# Designing a minibinder for Protein yippee-like

The target is Protein yippee-like, from Euphyllophyta.

Target sequence: MAHRCGWLTCFLLPKLCCKKGYNLKKMGRLFVISLEGNIYRCKHCHTHFALLDHLISRSFQCKHGKAYLFDRVVNVILGEKEERAMLTGMHTVVDIFCVGCGSIVGWKYEAAEQKSQKYKEGKFIIERFKVLGPDGSSYSLSQDAQLGGSDTDEP

Starting binder: QIRITIFMTDDKKEIKKLKKDLKKLVKSIKKKYGKKASVTFDKNGIIEVKIPDEAIDEILKILEKHKITQGPIPPLQ

Folding the sequences together gives this model.
């Protein structure tokens, strides 16, 4: 970590900033959300996404392996609404992207077609491969499993 | 609990308006939820807000009112 330079380093410590071309005067009015507790965070830039306390289920699947359902996720950008045929039926979802590095990290359920699946509405999926757990642990995946690109789902 | 760090390099009038809204929010959270909340201001223009998870939408509305965008944002050239 000693050589990592992000936009926050450039804002707070400009002499240590390794990213040339940032115009610090134009960064103006910004906010960052930090979580306290047992945090799931971006694998690449360590942006905080979710607390363990908000985990609903570990039993979901994505194309890269395990996915976790959370009732609350922060520091993500929402993509366009899409209808997707998932393991449990048709859902309307948006992809979610890390605000720090832009990596796709999961999806948010906007609507579920089946009555039994409506509990997912408003909830977030985080792909376990994309994040570090609260103890700093990463998730191992099979590289062959990520080809194809279709989302999966579960309960 | 969530912590929101605000970086605002602006004139003093605009910062004072934000501080007023944040102090009102903190009082409202203590009254409404009975939970701890705080706002601190440092000499470097950093504002730190600590609030319970339930209040996230309320703070986001204030940040939007004051045109405070979420970082990090890549620089435009």
């Amino acid at each position: 970590m000693a050589h990592r330079c992000g936009w926050l380093t450039c804002f707070l410590l400009p002499k240590l900033c390794c990213k040339k071309g940032y115009n610090l005067k134009k960064m103006g009015r910004l906010f960052v959300i930090s979580l306290e507790g047992n945090i799931y965070r971006c694998k690449h830039c360590h942006t905080h996404f979710a607390l363990l306390d908000h985990l609903i289920s570990r039993s979901f699947q994505c194309k890269h392996g395990k996915a976790y359902l959370f009732d609350r996720v922060v520091n993500v950008i929402l993509g366009e609404k899409e209808e997707r045929a998932m393991l449990t039926g048709m859902h309307t979802v948006v992809d979610i992207f890390c605000v720090g590095c832009g990596s796709i990290v999961g999806w948010k359920y906007e609507a579920a077609e089946q009555k039994s699946q409506k509990y997912k509405e408003g909830k977030f999926i985080i792909e376990r491969f994309k994040v570090l757990g609260p103890d700093g642990s990463s998730y191992s995946l099979s590289q062959d499993a990520q080809l194809g690109g279709s989302d999966t789902d579960e309960p | 609990q969530i912590r929101i760090t605000i970086f605002m390099t602006d004139d003093k009038k605009e910062i004072k308006k934000l501080k007023k809204d944040l102090k009102k929010l903190v009082k409202s959270i203590k009254k409404k939820y009975g939970k701890k909340a705080s706002v601190t201001f440092d000499k470097n223009g950093i504002i730190e807000v600590k609030i319970p998870d339930e209040a996230i939408d309320e703070i986001l509305k204030i940040l939007e009112k004051h045109k405070i965008t979420q970082g990090p944002i890549p620089p435009l050239q």

Every structure and binding change described here is predicted by a computational model, not measured.

## 1. D53F

The binder's loop residue D53 rests against target H54 and hydrogen-bonds with H54 and R72. Is the D53F design better, worse or tied?

Prediction: Better, and it becomes the working design. F53 lies against target L35, L51, H54, R72 and V74, while binder D57 gains a salt bridge to R72. This partly greasy patch probably suits a nonpolar side chain better than a charge that must shed water.

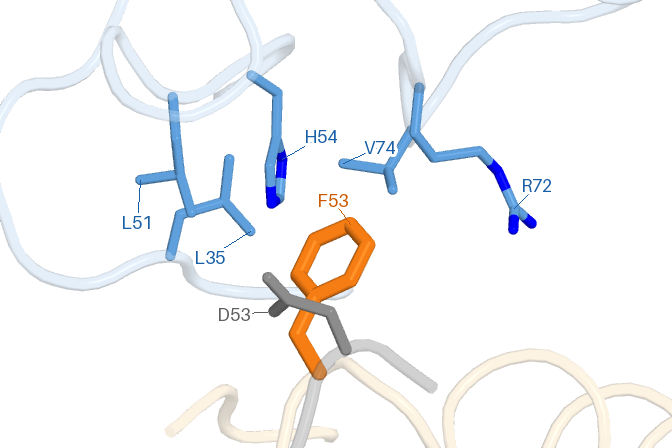
D53F beside target L35, L51, H54, R72 and V74, with the old side chain gray, the new one orange and target residues blue. In every panel, a dashed line is a polar contact in that particular model; a bond that most other predictions lack is treated as absent in the text.

## 2. Q1S and F7L

The binder's terminal Q1 grazes target E36. F7, in its first strand, touches target F11 and L24 and shares a backbone hydrogen bond with L30. How do Q1S and F7L change binding?

Prediction: They leave it about as is, and neither is kept. S1 hydrogen-bonds to E36, and L7 preserves the old contacts, suggesting the ring is dispensable. Binder F53 loses target V74, and binder G71 loses its backbone bond to target F31.

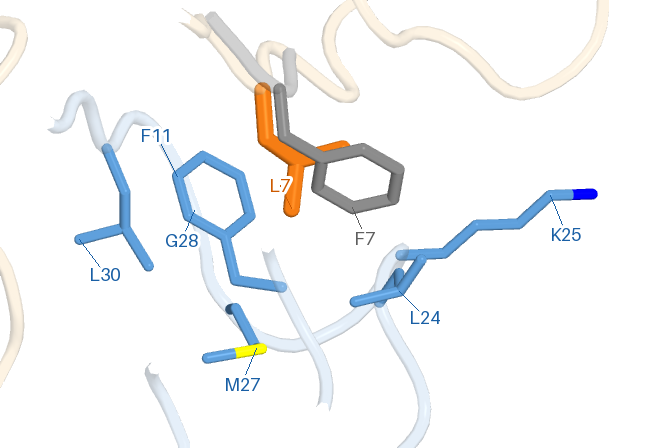
F7L near target F11, L24 and L30.

## 3. D11N

Binder D11 sits in a loop with no lasting target contact. Should D11N go into affinity maturation?

Prediction: Optional; binding seems unaffected, and D11 stays. N11 finds no steady partner either, so this charge probably matters little. Binder F53 again slips off target V74.

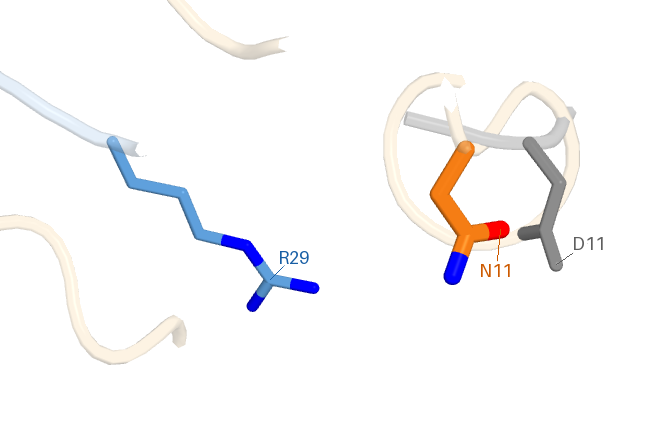
D11N with target R29.

## 4. I29V and Q70P

I29, in the binder's first helix, has no steady target contact. Its loop residue Q70 touches target F31 and V99 and hydrogen-bonds to N75. Would I29V with Q70P help or hurt?

Prediction: Help, and both join the working design. P70 keeps F31 and V99 but gives up the hydrogen bond. Binder I73 now meets target L30 and F31, and binder T9 pairs backbones with target G28, while the binder's F53 and I56 lose target V74 and R72, respectively. Proline may settle the loop against this hydrophobic surface, though the swaps' effects are not separated here.

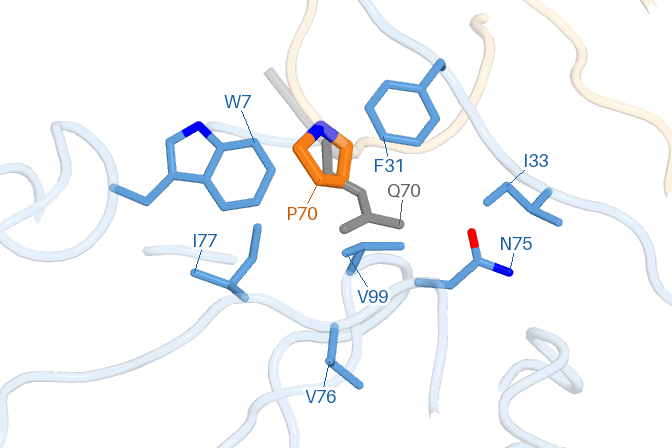
Q70P among target F31, N75 and V99.

## 5. F7Y and F53I

Binder F7 pairs backbones with target L30, and binder F53 covers target L35, L51, H54 and R72. Is the design with F7Y and F53I better, worse or tied?

Prediction: Roughly tied, so neither is adopted. Y7 retains the backbone bond. I53 reaches only H54, while binder I56 regains R72. Nonpolar character may therefore matter more at position 53 than the ring's reach.

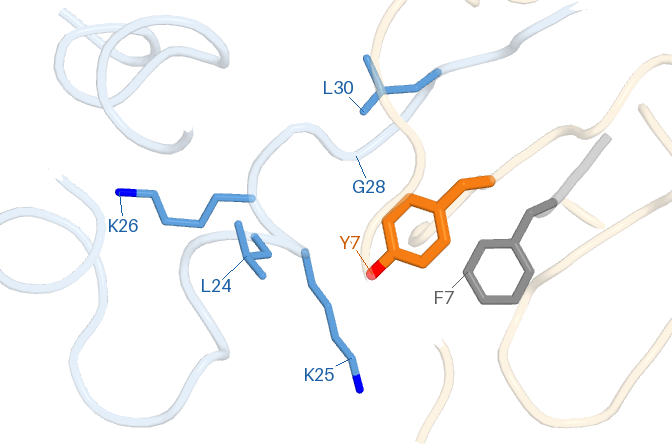
F7Y near target L24, G28 and L30.

## 6. R3N and T9E

The binder's strand residue R3 leans on target S34 and pairs with its backbone; its loop residue T9 pairs with target G28. What do R3N and T9E do to binding?

Prediction: Little, and the working design stands. Both backbone bonds survive, probably because they need no particular side chain. Packing against S34 fades, and binder I4 picks up target I33.

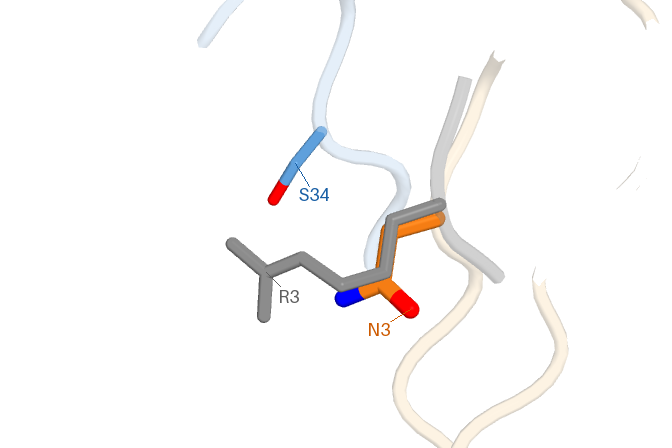
R3N beside target S34.

## 7. I2N

I2, in the binder's first strand, sits against target I33. Should I2N go forward?

Prediction: No; it seems to undermine binding. N2 instead touches target L35 and hydrogen-bonds to the backbone of E36, which binder Q1 also engages. These polar bonds apparently cannot repay the lost hydrophobic contact with I33.

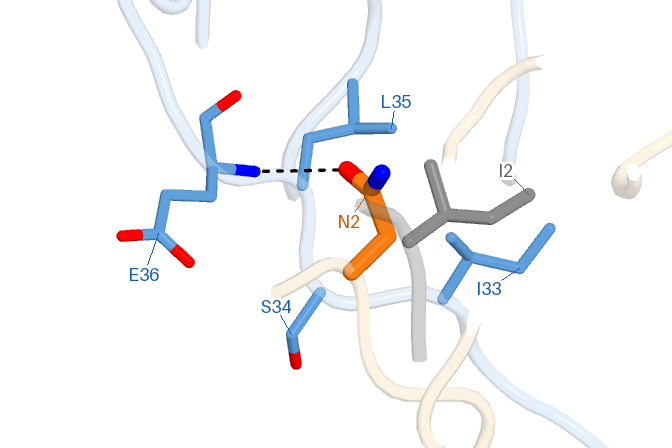
I2N alongside target I33, S34, L35 and E36.

## 8. P72Y

The binder's loop residue P72 only skims target L30 and V99. Would P72Y help or hurt?

Prediction: Neither, really, so P72 remains. Y72 brushes the same residues and target M27, likely burying too little of its ring to matter.

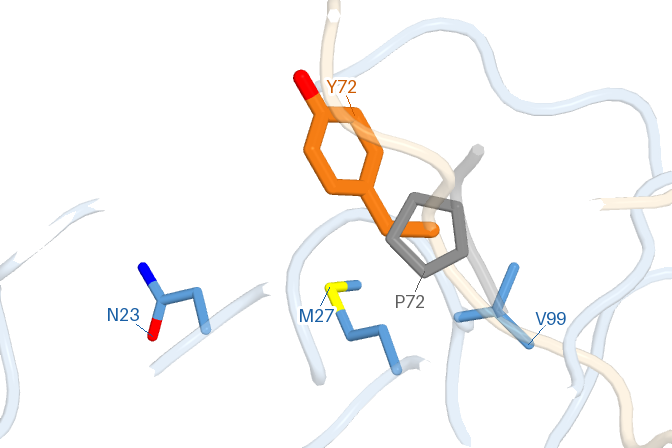
P72Y near target N23, M27 and V99.

## 9. F53D and P70Q

In the binder's loops, F53 contacts target L35, L51, H54 and R72, and P70 contacts target F31 and V99. Is the design with F53D and P70Q better, worse or tied?

Prediction: Far worse, and both are discarded. The starting hydrogen bonds return, but the binder shifts. Its D57 loses the salt bridge to target R72, and its I73 leaves target L30 and F31. New contacts with target E36 and F11 do not compensate. Binder V29 is still present, so the earlier gains probably rest on the nonpolar loop residues.

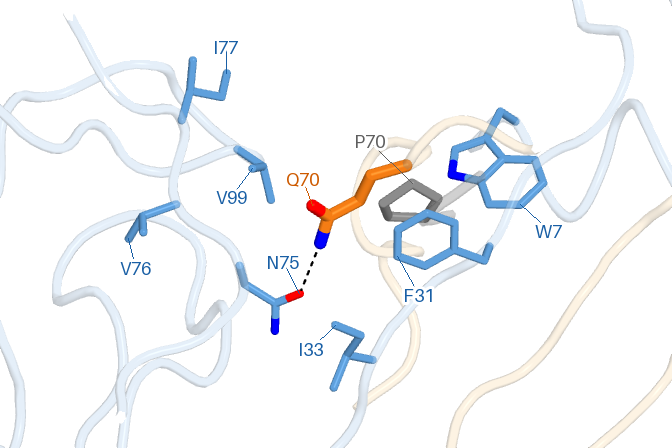
P70Q among target F31, N75 and V99.

## 10. M8F and I56L

The binder's strand residue M8 lies along target R29, while I56, in its second helix, lightly meets target I33, R72 and V74. How do M8F and I56L affect binding?

Prediction: They leave it much the same and are set aside. F8 still contacts R29, and L56 settles against R72, so these hydrophobic replacements appear to do equivalent work.

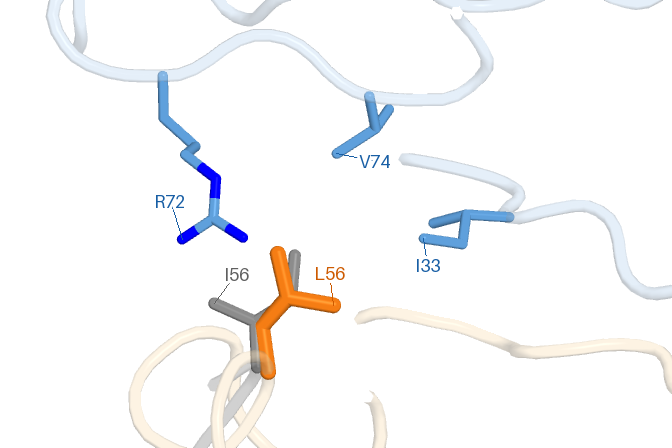
I56L near target I33, R72 and V74.

## 11. D57W

D57, in the binder's second helix, forms a salt bridge with target R72. Does D57W belong in affinity maturation?

Prediction: No; it seems to weaken binding. W57 finds no stable target contact, so the likely cost is a charge pair lost with nothing in return.

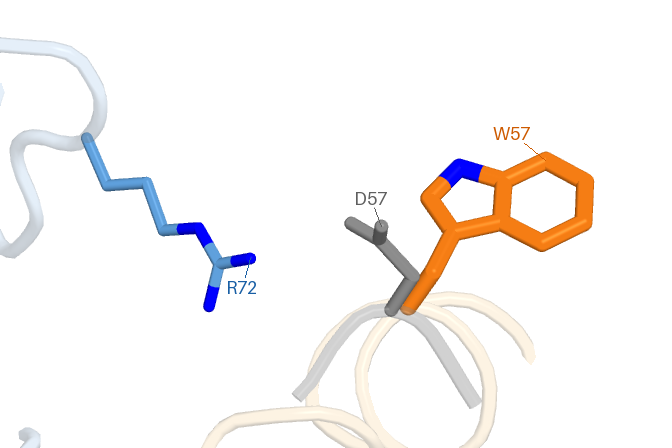
D57W with target R72.

## 12. I68F and G71M

The binder's loop residue I68 nestles against target R29, L30 and F31, and its G71 pairs backbones with F31. Would I68F with G71M help or hurt?

Prediction: Hurt, so both are dropped. F68 keeps its neighbors, but M71 trades the backbone bond for contact with target W7 and L30. The binder shifts, gaining contacts with target F11 and R29 while its I73 loses L30 and F31. The loop may need glycine's small size or flexibility, although F68 could share the blame.

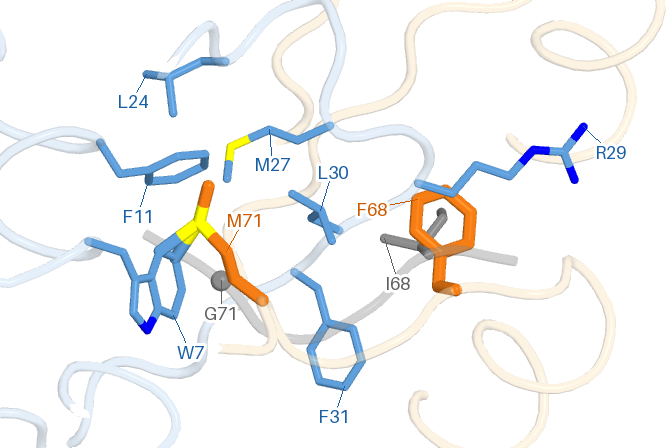
G71M and I68F around target W7, R29, L30 and F31.

## 13. R3N and P70V

Binder R3 touches target S34 and pairs with its backbone, and binder P70 meets target F31 and V99. Is the design with R3N and P70V better, worse or tied?

Prediction: About tied, and neither is kept. N3 holds the backbone bond, and V70 touches target F31, N75 and V99. A compact nonpolar residue seems sufficient here, even without proline's rigidity.

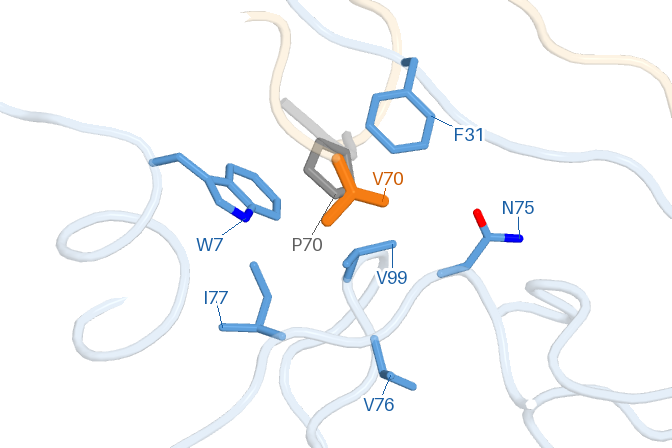
P70V among target F31, N75 and V99.

## 14. M8F and I68V

Binder M8 touches target R29, and binder I68 spans target R29, L30 and F31. How do M8F and I68V change binding?

Prediction: Hardly at all, so the working design is unchanged. Both replacements keep the same partners, suggesting some freedom in side-chain size.

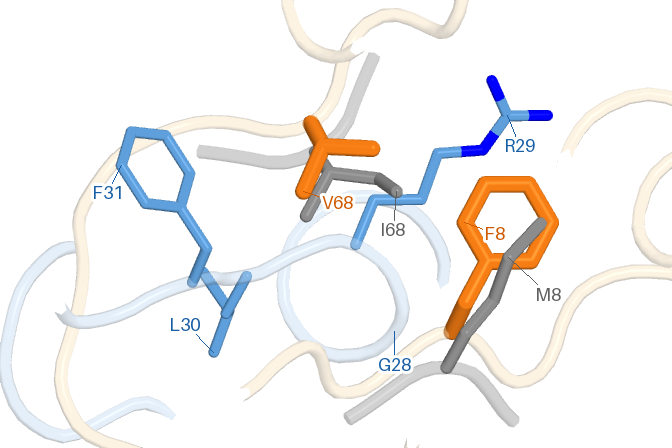
I68V and M8F beside target G28, R29, L30 and F31.

## 15. I68M and T69I

Binder I68 rests on target R29, L30 and F31, while its loop neighbor T69 pairs backbones with R29 and F31. Should I68M and T69I advance?

Prediction: Optional; binding seems unaffected, and they are left out. The contacts persist, and I69 also touches L30. Position 69 probably contributes mainly through its backbone.

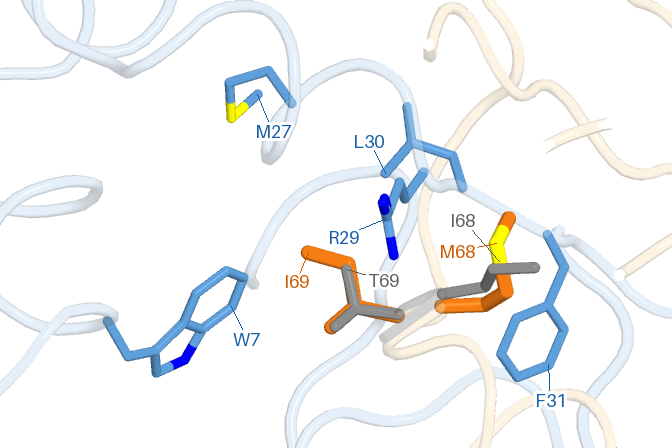
T69I and I68M near target R29, L30 and F31.

## 16. M8I and L63I

Binder M8 contacts target R29, and L63, in the binder's second helix, contacts target F31. Would M8I with L63I help or hurt?

Prediction: Neither, really, and they are not retained. I63 maintains the F31 contact, while I8 only grazes target G28 and R29. Close packing at position 8 appears dispensable.

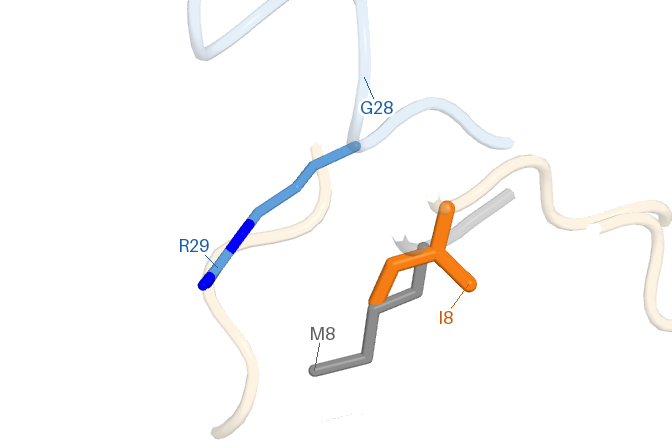
M8I beside target G28 and R29.

## 17. I4L and D10L

The binder's strand residue I4 touches target F31, and its loop residue D10 forms a salt bridge with target R29. Is the design with I4L and D10L better, worse or tied?

Prediction: Worse, so neither stays. L4 reaches target F31 and I33, and L10 lies against R29 without pairing its charge. Binder M8 leaves R29, which gains a salt bridge from binder E14 and a backbone bond from binder F7. Losing D10's charge is a plausible cause, but I4L cannot be excluded.

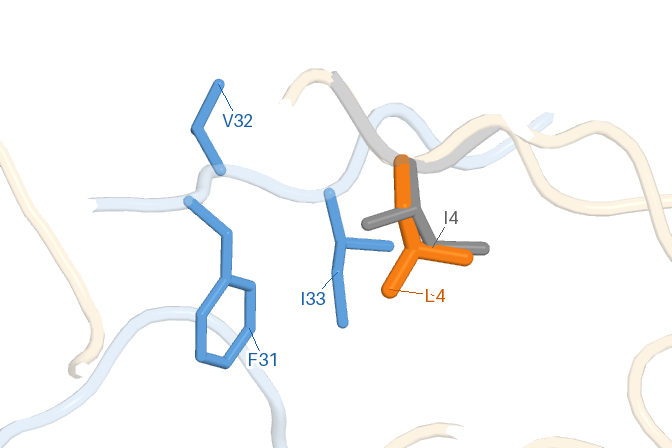
I4L alongside target F31, V32 and I33.

## 18. T9L

The binder's loop residue T9 shares a backbone hydrogen bond with target G28. What does T9L do to binding?

Prediction: It leaves binding about as is, and T9 remains. L9 loses the bond and just brushes target K25, suggesting that this bond contributes little.

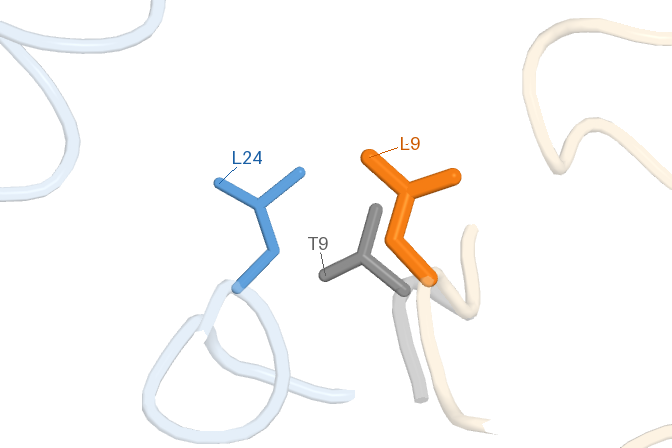
T9L near target L24, with the old binder laid onto the new pose.

## What this target wants

The best design overall is design 4, carrying I29V, D53F and Q70P. It is predicted to bind far better than the start, with a confidently modelled interface.

Final binder: QIRITIFMTDDKKEIKKLKKDLKKLVKSVKKKYGKKASVTFDKNGIIEVKIPFEAIDEILKILEKHKITPGPIPPLQ

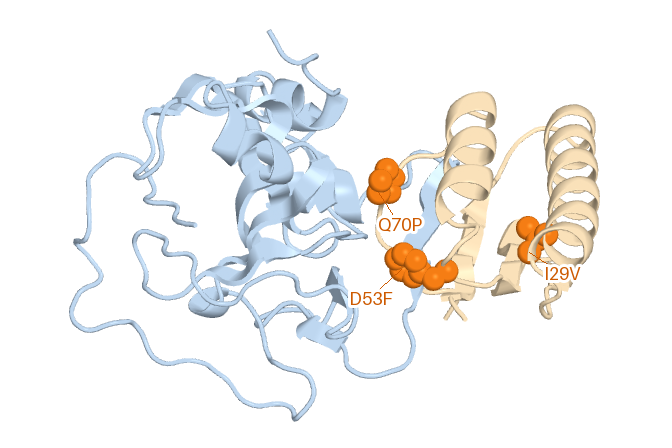
The final complex, with the target pale blue, the binder pale orange and side chains that differ from the start as orange spheres.

The predictions favor a binder that grips the target's R29 to S34 strand through backbone hydrogen bonds from positions 3, 5, 7, 69 and 71. Binder I4, L60, L63, I68, P70 and I73 surround target F31 with nonpolar side chains, and binder I2 covers target I33.

They also favor a hydrophobic residue at binder position 53, a compact nonpolar one at 70, and an acid at 57, and probably at 10, facing target R72 and R29 respectively. Binder positions 3, 7, 8, 9, 11, 69 and 72 tolerate the swaps tried without predicted gain.

The changes to avoid, by these predictions, are a polar residue at 2, restoring D53 and Q70 together, trading the acids for greasy side chains, and adding bulk at 68 and 71 together.